Engineer: What is the target?

Analyst: It is a zinc ribbon domain-containing protein from Nitrososphaerota, possibly just one domain of it. The site is a patch of helices and loops.

Engineer: The binder is a nanobody, and both chains are numbered sequentially.

The target is: MNTCKLCDNTVENKGKFCIYHNNALDNLNSSYVIWKNRVDYIEREQYLKTLLEISTTGTLIKQVIMDELGR

The starting nanobody is: QVQLQESGGGLVQPGGSLRLSCAASGDTSNILVMGWYRQSPGKQRELVATITAANTRHHVYSVKGRFTISRENAKNAWYLQMNSLKPEDTGVYYCHAYDIHFEESWGQGTQVTVSS

This is the structural model for those sequences.
């Protein structure tokens, strides 16, 4: 199957996501690095759950978060 | 931007209690982490406690079991319940917030004095 796990777009290379969800995942990971440096006691799972509680977190980012959390 | 205003500071005897309040206004929907810091004379401002938008709490070791951070569901107020206060807890207490854009907001501070 050549379709993104999270939408109808074609996967990027041989991964599980299209370019749009891979970019969202990259942005999420970059933001987590910054977050961890400033809030060093927070673990990744708690950061992801916190972003889900914010209405302005982007839809693509919420989708990759939900995938990581198994939801 | 978020504007923060503390209240609830004062003079209290050792062993006493105070409840600090932080009121937030402006773009409060994007707040990720809400917190309290304190600064004693001649020392650097230090973290006391934080709470996230997902209700994950963190208290530094020196206040664990004595102080409790809490918040309103709407992210426009958070509190620090301070019990069993010690002279070492004396300082200016500041409320603090990080938003989704990693921008910080600080209150003006409220004085807490623990003295006989």
């Amino acid at each position: 199957m050549n379709t993104c796990k999270l939408c109808d777009n074609t996967v990027e290379n041989k991964g599980k996501f299209c370019i749009y969800h891979n970019n969202a995942l990259d942005n999420l990971n970059s933001s987590y690095v910054i977050w961890k440096n400033r809030v060093d006691y927070i673990e990744r799972e708690q950061y992801l759950k916190t972003l889900l509680e914010i209405s302005t977190t982007g839809t693509l980012i919420k989708q990759v978060i939900m995938d990581e959390l198994g939801r | 931007q978020v504007q923060l205003q503390e209240s609830g500071g004062g003079l209290v005897q050792p062993g006493g209690s105070l409840r600090l309040s932080c009121a937030a206004s402006g773009d409060t929907s994007n707040i990720l982490v809400m917190g309290w810091y304190r600064q004693s004379p001649g020392k650097q401002r230090e973290l006391v406690a934080t709470i996230t938008a997902a209700n994950t709490r963190h208290h530094v070791y020196s206040v664990k079991g004595r102080f409790t951070i809490s918040r309103e569901n709407a992210k426009n107020a958070w509190y620090l319940q301070m019990n069993s206060l010690k002279p070492e807890d004396t300082g200016v207490y500041y409320c603090h917030a990080y938003d989704i854009h990693f921008e910080e907001s600080w209150g003006q501070g409220t004085q807490v004095t623990v003295s006989s």

Where do they meet?

Analyst: The site includes the target's helical Trp35, Arg38, Thr50 and Leu51, with Val39, Tyr41 and Ile54 in loops. All three binder CDRs reach it. Every structure and every effect on binding here is computed from a model of the interface, not measured.

Engineer: Each candidate is compared with the working design, the best so far. What do the binder substitutions Thr50Asp and Tyr98Leu do?

Analyst: They are predicted to strengthen binding, and both carry forward. In CDR2, Asp50 keeps threonine's hydrogen bond and packing with target Tyr41, and its carboxylate may be a better acceptor. In CDR3, Leu98 only grazes target Arg38 and Val39, where tyrosine lay against both. Neither can be credited separately.

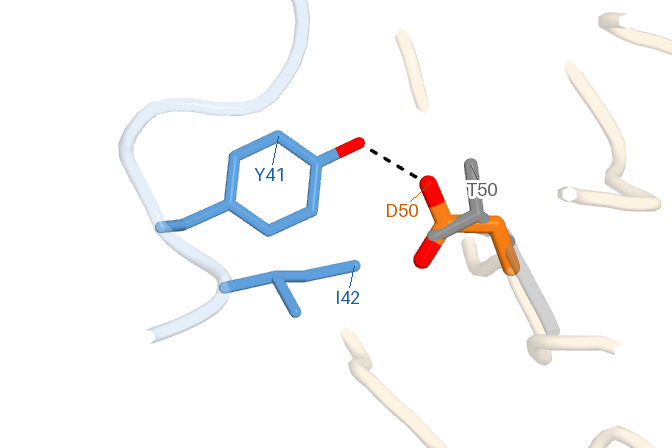
Thr50Asp is shown near target Tyr41 and Ile42, with the old side chain gray, the new one orange and target residues blue. Here and below, any dashes link polar atoms that lie close in one sampled model; only those that persist from model to model count as bonds in the text.

Engineer: What about Ala54Val with Glu104Gln?

Analyst: Predicted affinity is much lower. The binder cannot be placed reliably, so its new contacts are unknown. In the working design, CDR2's Ala54 sits against target Lys49 and Thr50, and CDR3's Glu104 forms a salt bridge with target Arg38. Valine may crowd the helix, and glutamine removes the charge.

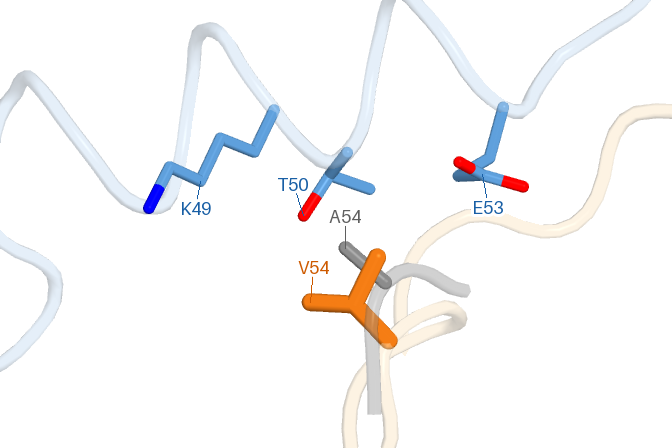
Ala54Val is shown with target Lys49, Thr50 and Glu53.

Engineer: And Leu32Met with Phe102Leu?

Analyst: The modelled interaction gets stronger, and this becomes the working design. In CDR1, Met32 keeps leucine's contacts with target Trp35, Thr50 and Ile54 and adds Tyr47 and Leu51, perhaps because a flexible chain reaches further into this hydrophobic patch. In CDR3, Leu102 rests on target Trp35 and Arg38, giving up phenylalanine's Ile34 contact and backbone hydrogen bond to Arg38. Binder Leu98 also gains target Trp35.

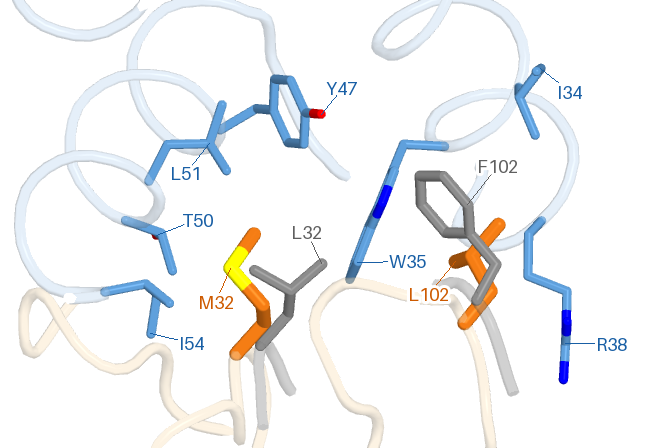
Leu32Met and Phe102Leu are shown with target Trp35, Arg38, Tyr47 and Leu51.

Engineer: How do Leu98Trp and Glu104Leu fare?

Analyst: They bring a large predicted loss. Trp98, though bigger, only brushes target Trp35 and Arg38, where leucine nestled. Leu104 cannot form the salt bridge to that arginine and finds no lasting contact. Binder Thr52 also loses its packing against target Thr50.

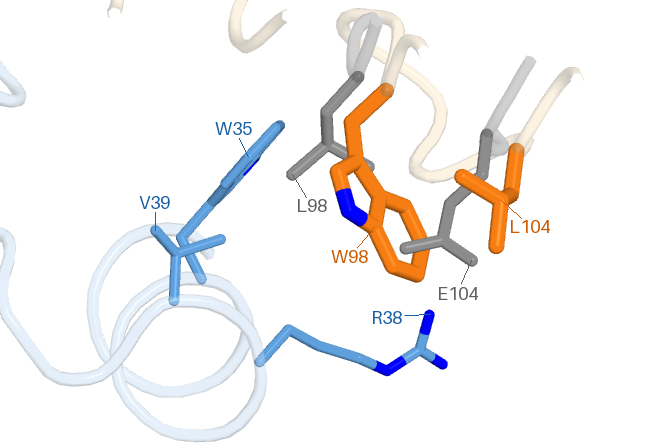
Leu98Trp and Glu104Leu are shown with target Trp35, Arg38 and Val39.

Engineer: What happens with Asp50Phe and Thr52His, both in CDR2?

Analyst: They are predicted to weaken binding sharply, and no dependable arrangement emerges. Asp50 hydrogen-bonds to target Tyr41, and binder Thr52 to target Thr50. Rings may be too bulky here, and phenylalanine's side chain cannot replace aspartate's bond.

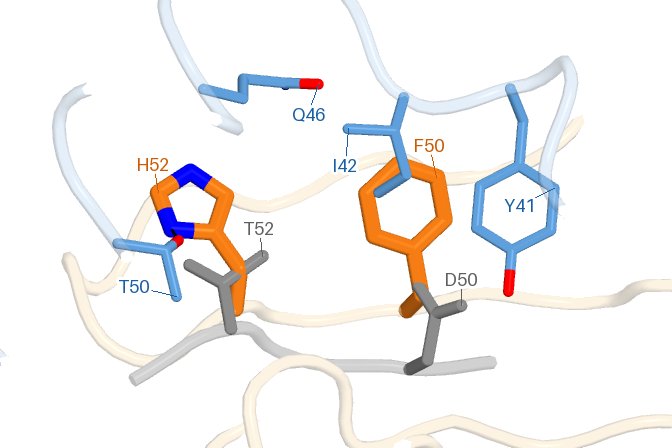
Asp50Phe and Thr52His are shown with target Tyr41, Gln46 and Thr50.

Engineer: And Val33Leu?

Analyst: It is predicted to boost binding and joins the working design. This CDR1 side chain shifts its contact from target Trp35 to Val39. As the only substitution it earns the credit, plausibly because its extra length reaches the hydrophobic loop residue.

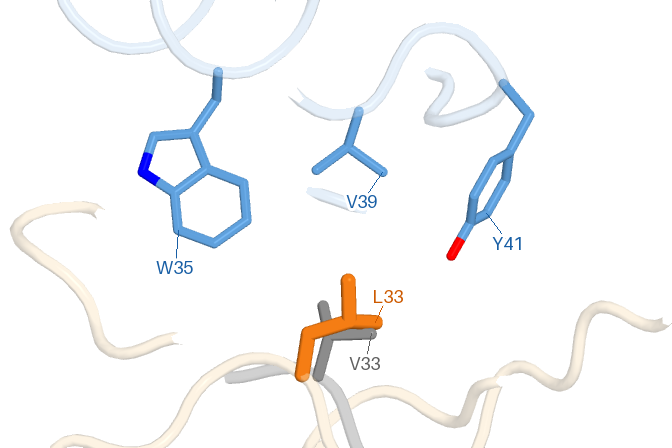
Val33Leu is shown with target Trp35, Val39 and Tyr41.

Engineer: What do Asn30Arg and Asp50Tyr do?

Analyst: The modelled interaction gets much weaker. In CDR1, Arg30 loses asparagine's hydrogen bond to target Thr56 and merely skims the surface. Tyr50 touches target Tyr41 without hydrogen-bonding to it. Binder Leu33 gains target Trp35, but binder Thr52, His58 and Leu98 all shed packing, suggesting a wider disturbance.

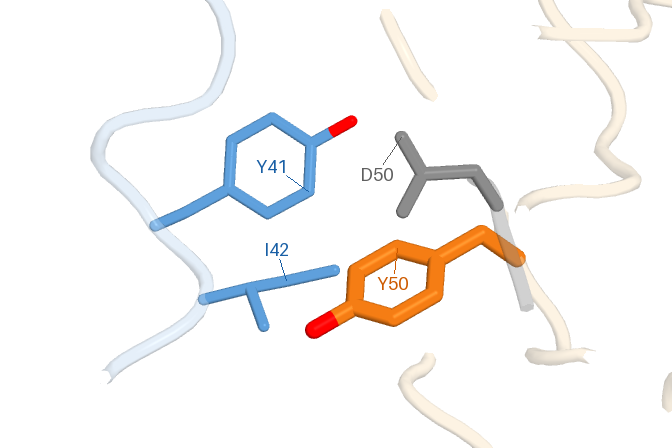
Asp50Tyr is shown with target Tyr41 and Ile42.

Engineer: How about Asp50Gln with Leu98Gly?

Analyst: Predicted affinity falls steeply. Gln50 preserves the hydrogen bond and packing with target Tyr41, whereas Gly98 has no side chain to cover target Trp35 and Arg38. Neighbouring contacts rearrange, and binder Ile100 loses its backbone hydrogen bond to target Trp35. Glycine is the likelier cause, though losing aspartate's charge may matter too.

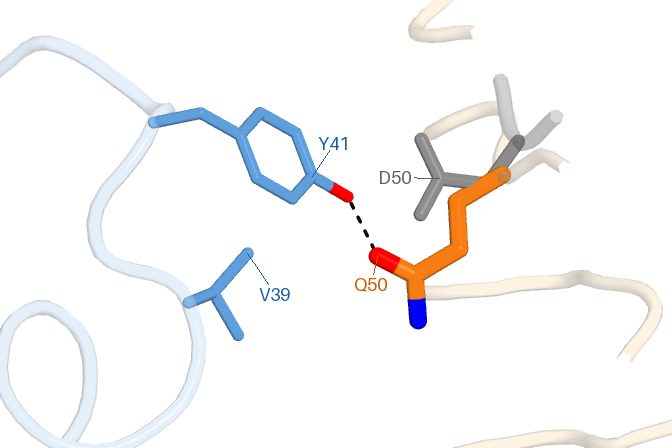
Asp50Gln is shown with target Val39 and Tyr41.

Engineer: And Thr52His with Leu102Phe?

Analyst: That is a large predicted loss, with the binder's position left uncertain. The substitutions replace the side chains that meet target Thr50, Trp35 and Arg38. Phe102 is accommodated in the starting design, while both His52 candidates lack a reliable placement, so suspicion falls on histidine.

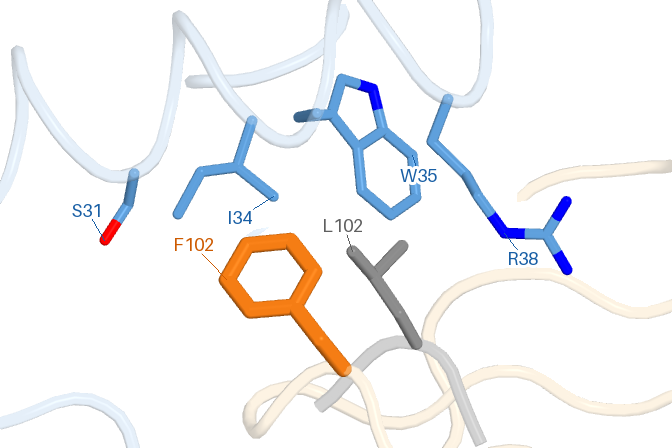
Leu102Phe is shown with target Ser31, Ile34, Trp35 and Arg38.

Engineer: What about Thr56Ala and Leu98Phe?

Analyst: They are predicted to diminish binding. In CDR2, Ala56 still touches target Gln46, which gains a hydrogen bond from binder Thr52. Phe98 leaves target Trp35 and Arg38 for Val39, so the ring may fit leucine's space poorly.

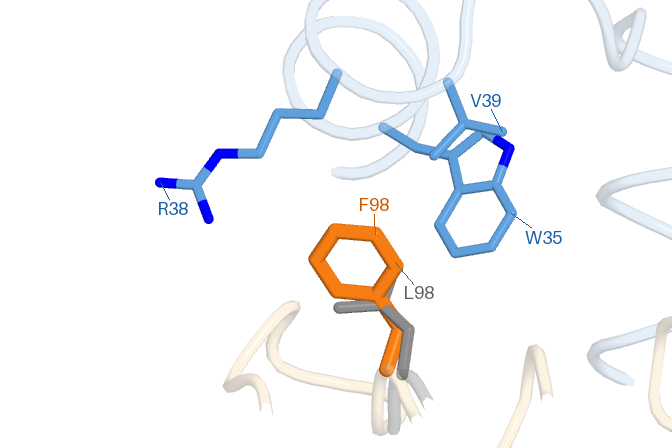
Leu98Phe is shown with target Trp35, Arg38 and Val39.

Engineer: What do Ser29Asp, Asp50Thr and Ile100Leu do together?

Analyst: Predicted affinity is lower. CDR1's position 29 stays peripheral, while binder Thr50 lacks aspartate's hydrogen bond to target Tyr41. In CDR3, Leu100 trades target Leu51 for Ile54 and loses the backbone bond to Trp35. Binder Leu102 also leaves target Arg38, hinting that the altered branching shifts the loop.

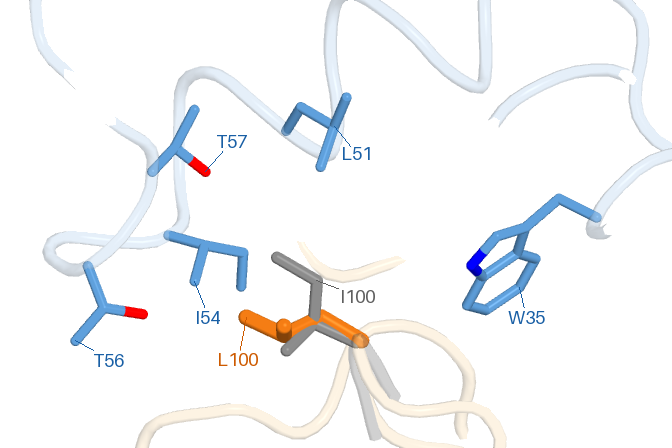
Ile100Leu is shown with target Trp35, Leu51 and Ile54.

Engineer: And Leu33Asn with Asp50Met?

Analyst: Binding is predicted to weaken greatly, and the modelled complex is too uncertain for reading contacts. Asparagine puts a polar group where leucine meets target Val39, and methionine removes the carboxylate that bonds to target Tyr41. Either mismatch could be responsible.

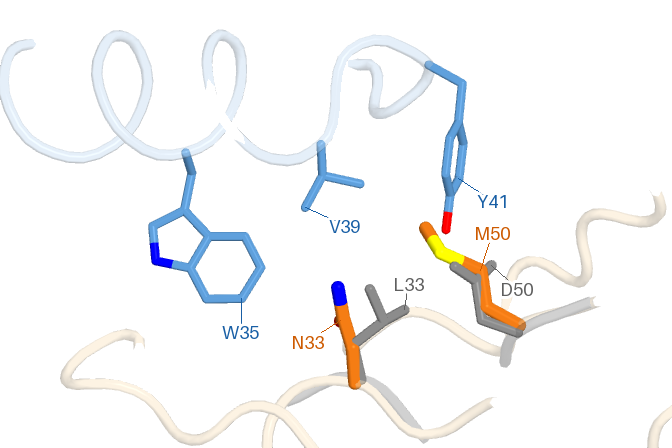
Leu33Asn and Asp50Met are laid onto the earlier design's pose beside target Trp35, Val39 and Tyr41.

Engineer: How do Ile100Val and Leu102Lys fare?

Analyst: They give a heavy predicted loss, without a trustworthy docking position. Valine shortens the side chain that reaches target Leu51. Lysine replaces the leucine lying on target Trp35 and Arg38, and that arginine may repel its positive charge.

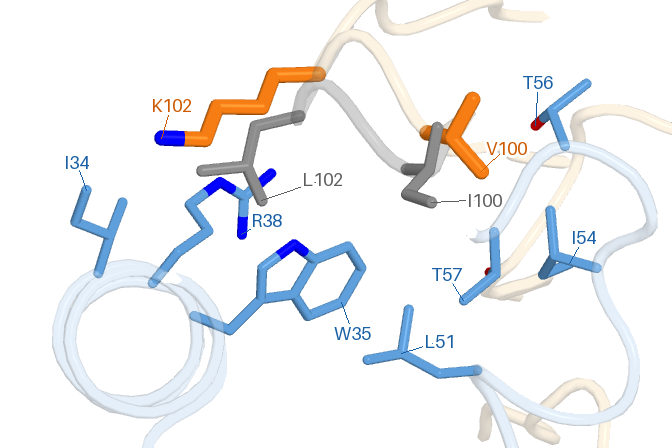
Ile100Val and Leu102Lys are laid onto the earlier design's pose beside target Trp35, Arg38 and Leu51.

Engineer: What about His58Tyr, Leu98Met and Ile100Phe?

Analyst: The modelled interaction gets weaker. CDR2's Tyr58 keeps the contact with target Tyr41, and Met98 keeps Trp35 and Arg38. Phe100 spreads across target Leu51, Ile54 and Thr56 but loses the backbone bond to Trp35, while binder Leu102 slips off target Arg38. Wider contact may not offset a disturbed loop.

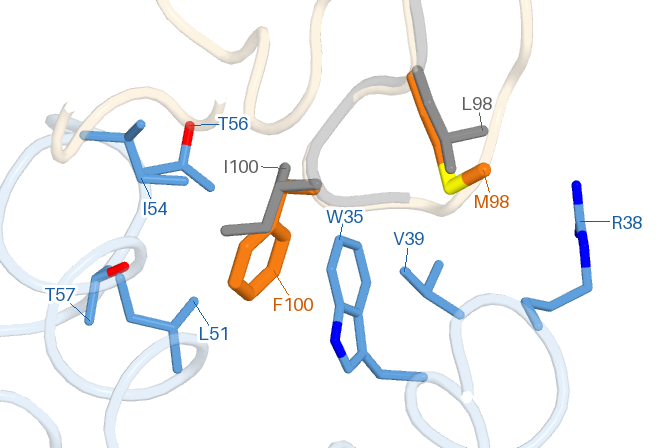
Leu98Met and Ile100Phe are shown with target Trp35, Arg38, Leu51 and Ile54.

Engineer: And Ile31Leu, Thr52Ser and Glu104Asp?

Analyst: This is a predicted gain, and all three enter the working design. CDR1's position 31 still hardly reaches target Ile54. Ser52 stays against target Thr50 without threonine's hydrogen bond, and Asp104 retains the salt bridge to target Arg38. Binder Leu33 gains target Trp35, while Ile100 loses its backbone bond there. These contacts do not clearly explain the outcome.

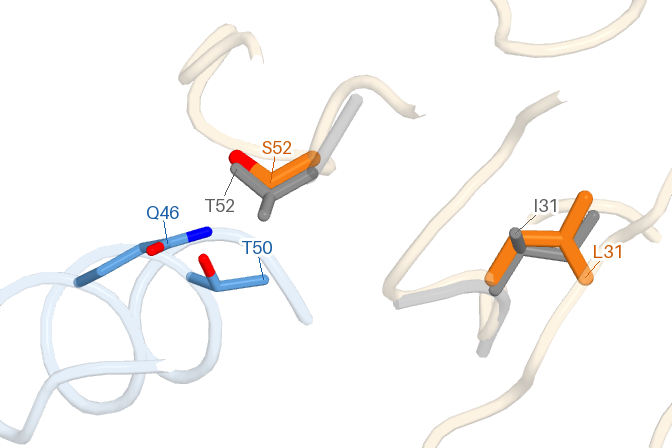
Ile31Leu and Thr52Ser are shown with target Gln46 and Thr50.

Engineer: What happens with Met32Thr, Ala53Tyr and Leu98Phe?

Analyst: Predicted affinity is far lower. The short Thr32 keeps target Trp35 and Ile54 but loses Tyr47, Thr50 and Leu51. Phe98 again moves from target Trp35 and Arg38 to Val39. CDR2's Tyr53 lies on target Glu53 and Ile54, which alanine scarcely reached, but that apparently cannot compensate.

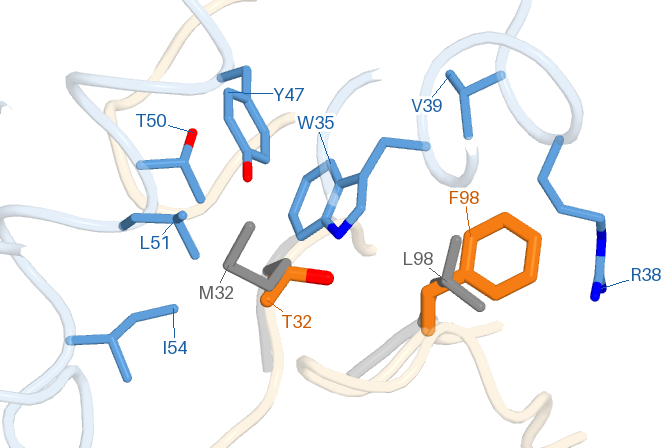
Met32Thr and Leu98Phe are shown with target Trp35, Val39, Tyr47 and Leu51.

Engineer: How about Ala53His with Leu102Trp?

Analyst: They are predicted to diminish binding greatly. His53 adds packing and a hydrogen bond to target Glu53's backbone. Trp102 covers target Ser31, Ile34 and Trp35, and its backbone bonds to Arg38. Yet binder Ile100 loses target Leu51 and Ile54, so the added bulk may displace more valuable contacts.

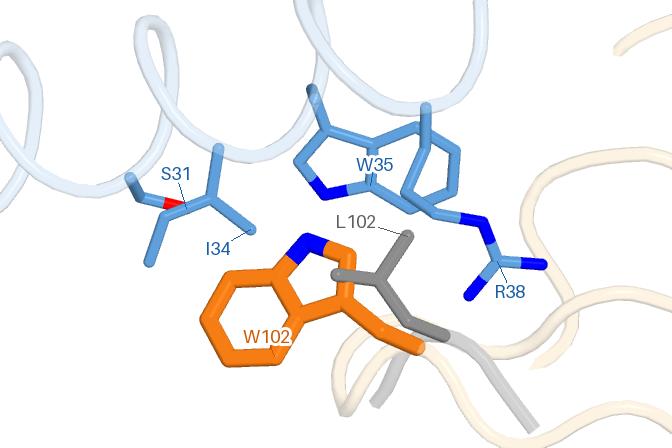
Leu102Trp is shown with target Ser31, Ile34, Trp35 and Arg38.

Engineer: And Asp50Thr, Leu98Phe and Ile100Leu?

Analyst: The modelled interaction weakens greatly. Binder Thr50 lacks the hydrogen bond to target Tyr41, and Leu100 keeps target Ile54 but loses Leu51. Phe98 retains target Trp35 and Arg38 here, but binder Leu102 leaves both for Ile34, suggesting that these CDR3 side chains must fit together.

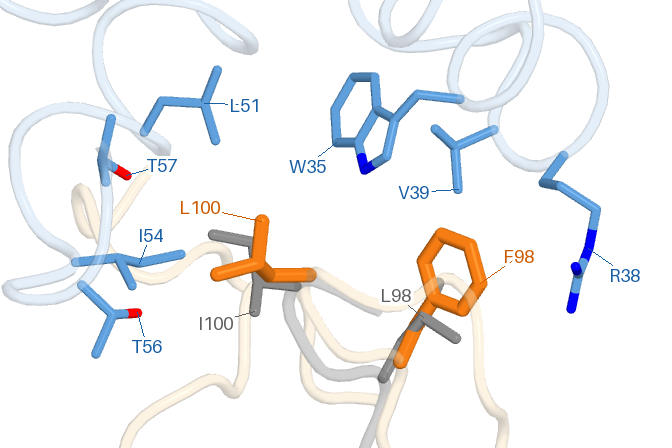
Leu98Phe and Ile100Leu are shown with target Trp35, Arg38, Leu51 and Ile54.

Engineer: Which design is best overall?

Analyst: It carries Ile31Leu, Leu32Met, Val33Leu, Thr50Asp, Thr52Ser, Tyr98Leu, Phe102Leu and Glu104Asp. Its predicted affinity is far higher than the starting design's, and its interface is modelled with confidence.

Its sequence is: QVQLQESGGGLVQPGGSLRLSCAASGDTSNLMLMGWYRQSPGKQRELVADISAANTRHHVYSVKGRFTISRENAKNAWYLQMNSLKPEDTGVYYCHALDIHLEDSWGQGTQVTVSS

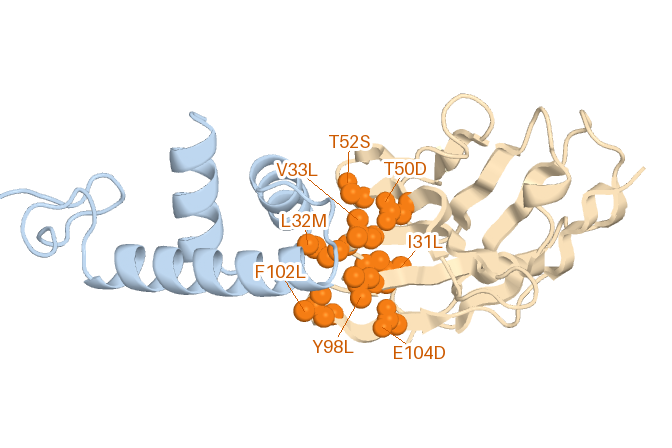
The final complex shows the target in pale blue, the binder in pale orange and side chains differing from the start as orange spheres.

Engineer: So what does this target want from a binder?

Analyst: The predictions favor medium-sized, nonaromatic hydrophobic side chains at the centre. Binder Met32 spans the target patch from Trp35 to Ile54, Leu33 meets target Trp35 and Val39, and Ile100 meets target Leu51 and Ile54. Binder Leu98 and Leu102 cover target Trp35 and Arg38.

Around these, the predictions favor specific polar partners: binder Asp50 for target Tyr41, Asn30 for target Thr56, and an acid at 104 for target Arg38. Binder Leu47 and His58 also lie against target Tyr41, and small side chains suit binder positions 52 to 54.

They disfavor rings at binder positions 50, 52, 53, 98, 100 and 102, and shrinking the central hydrophobic side chains or making them polar. Only Val33Leu is tested alone, so the other preferences are inferred from combined substitutions.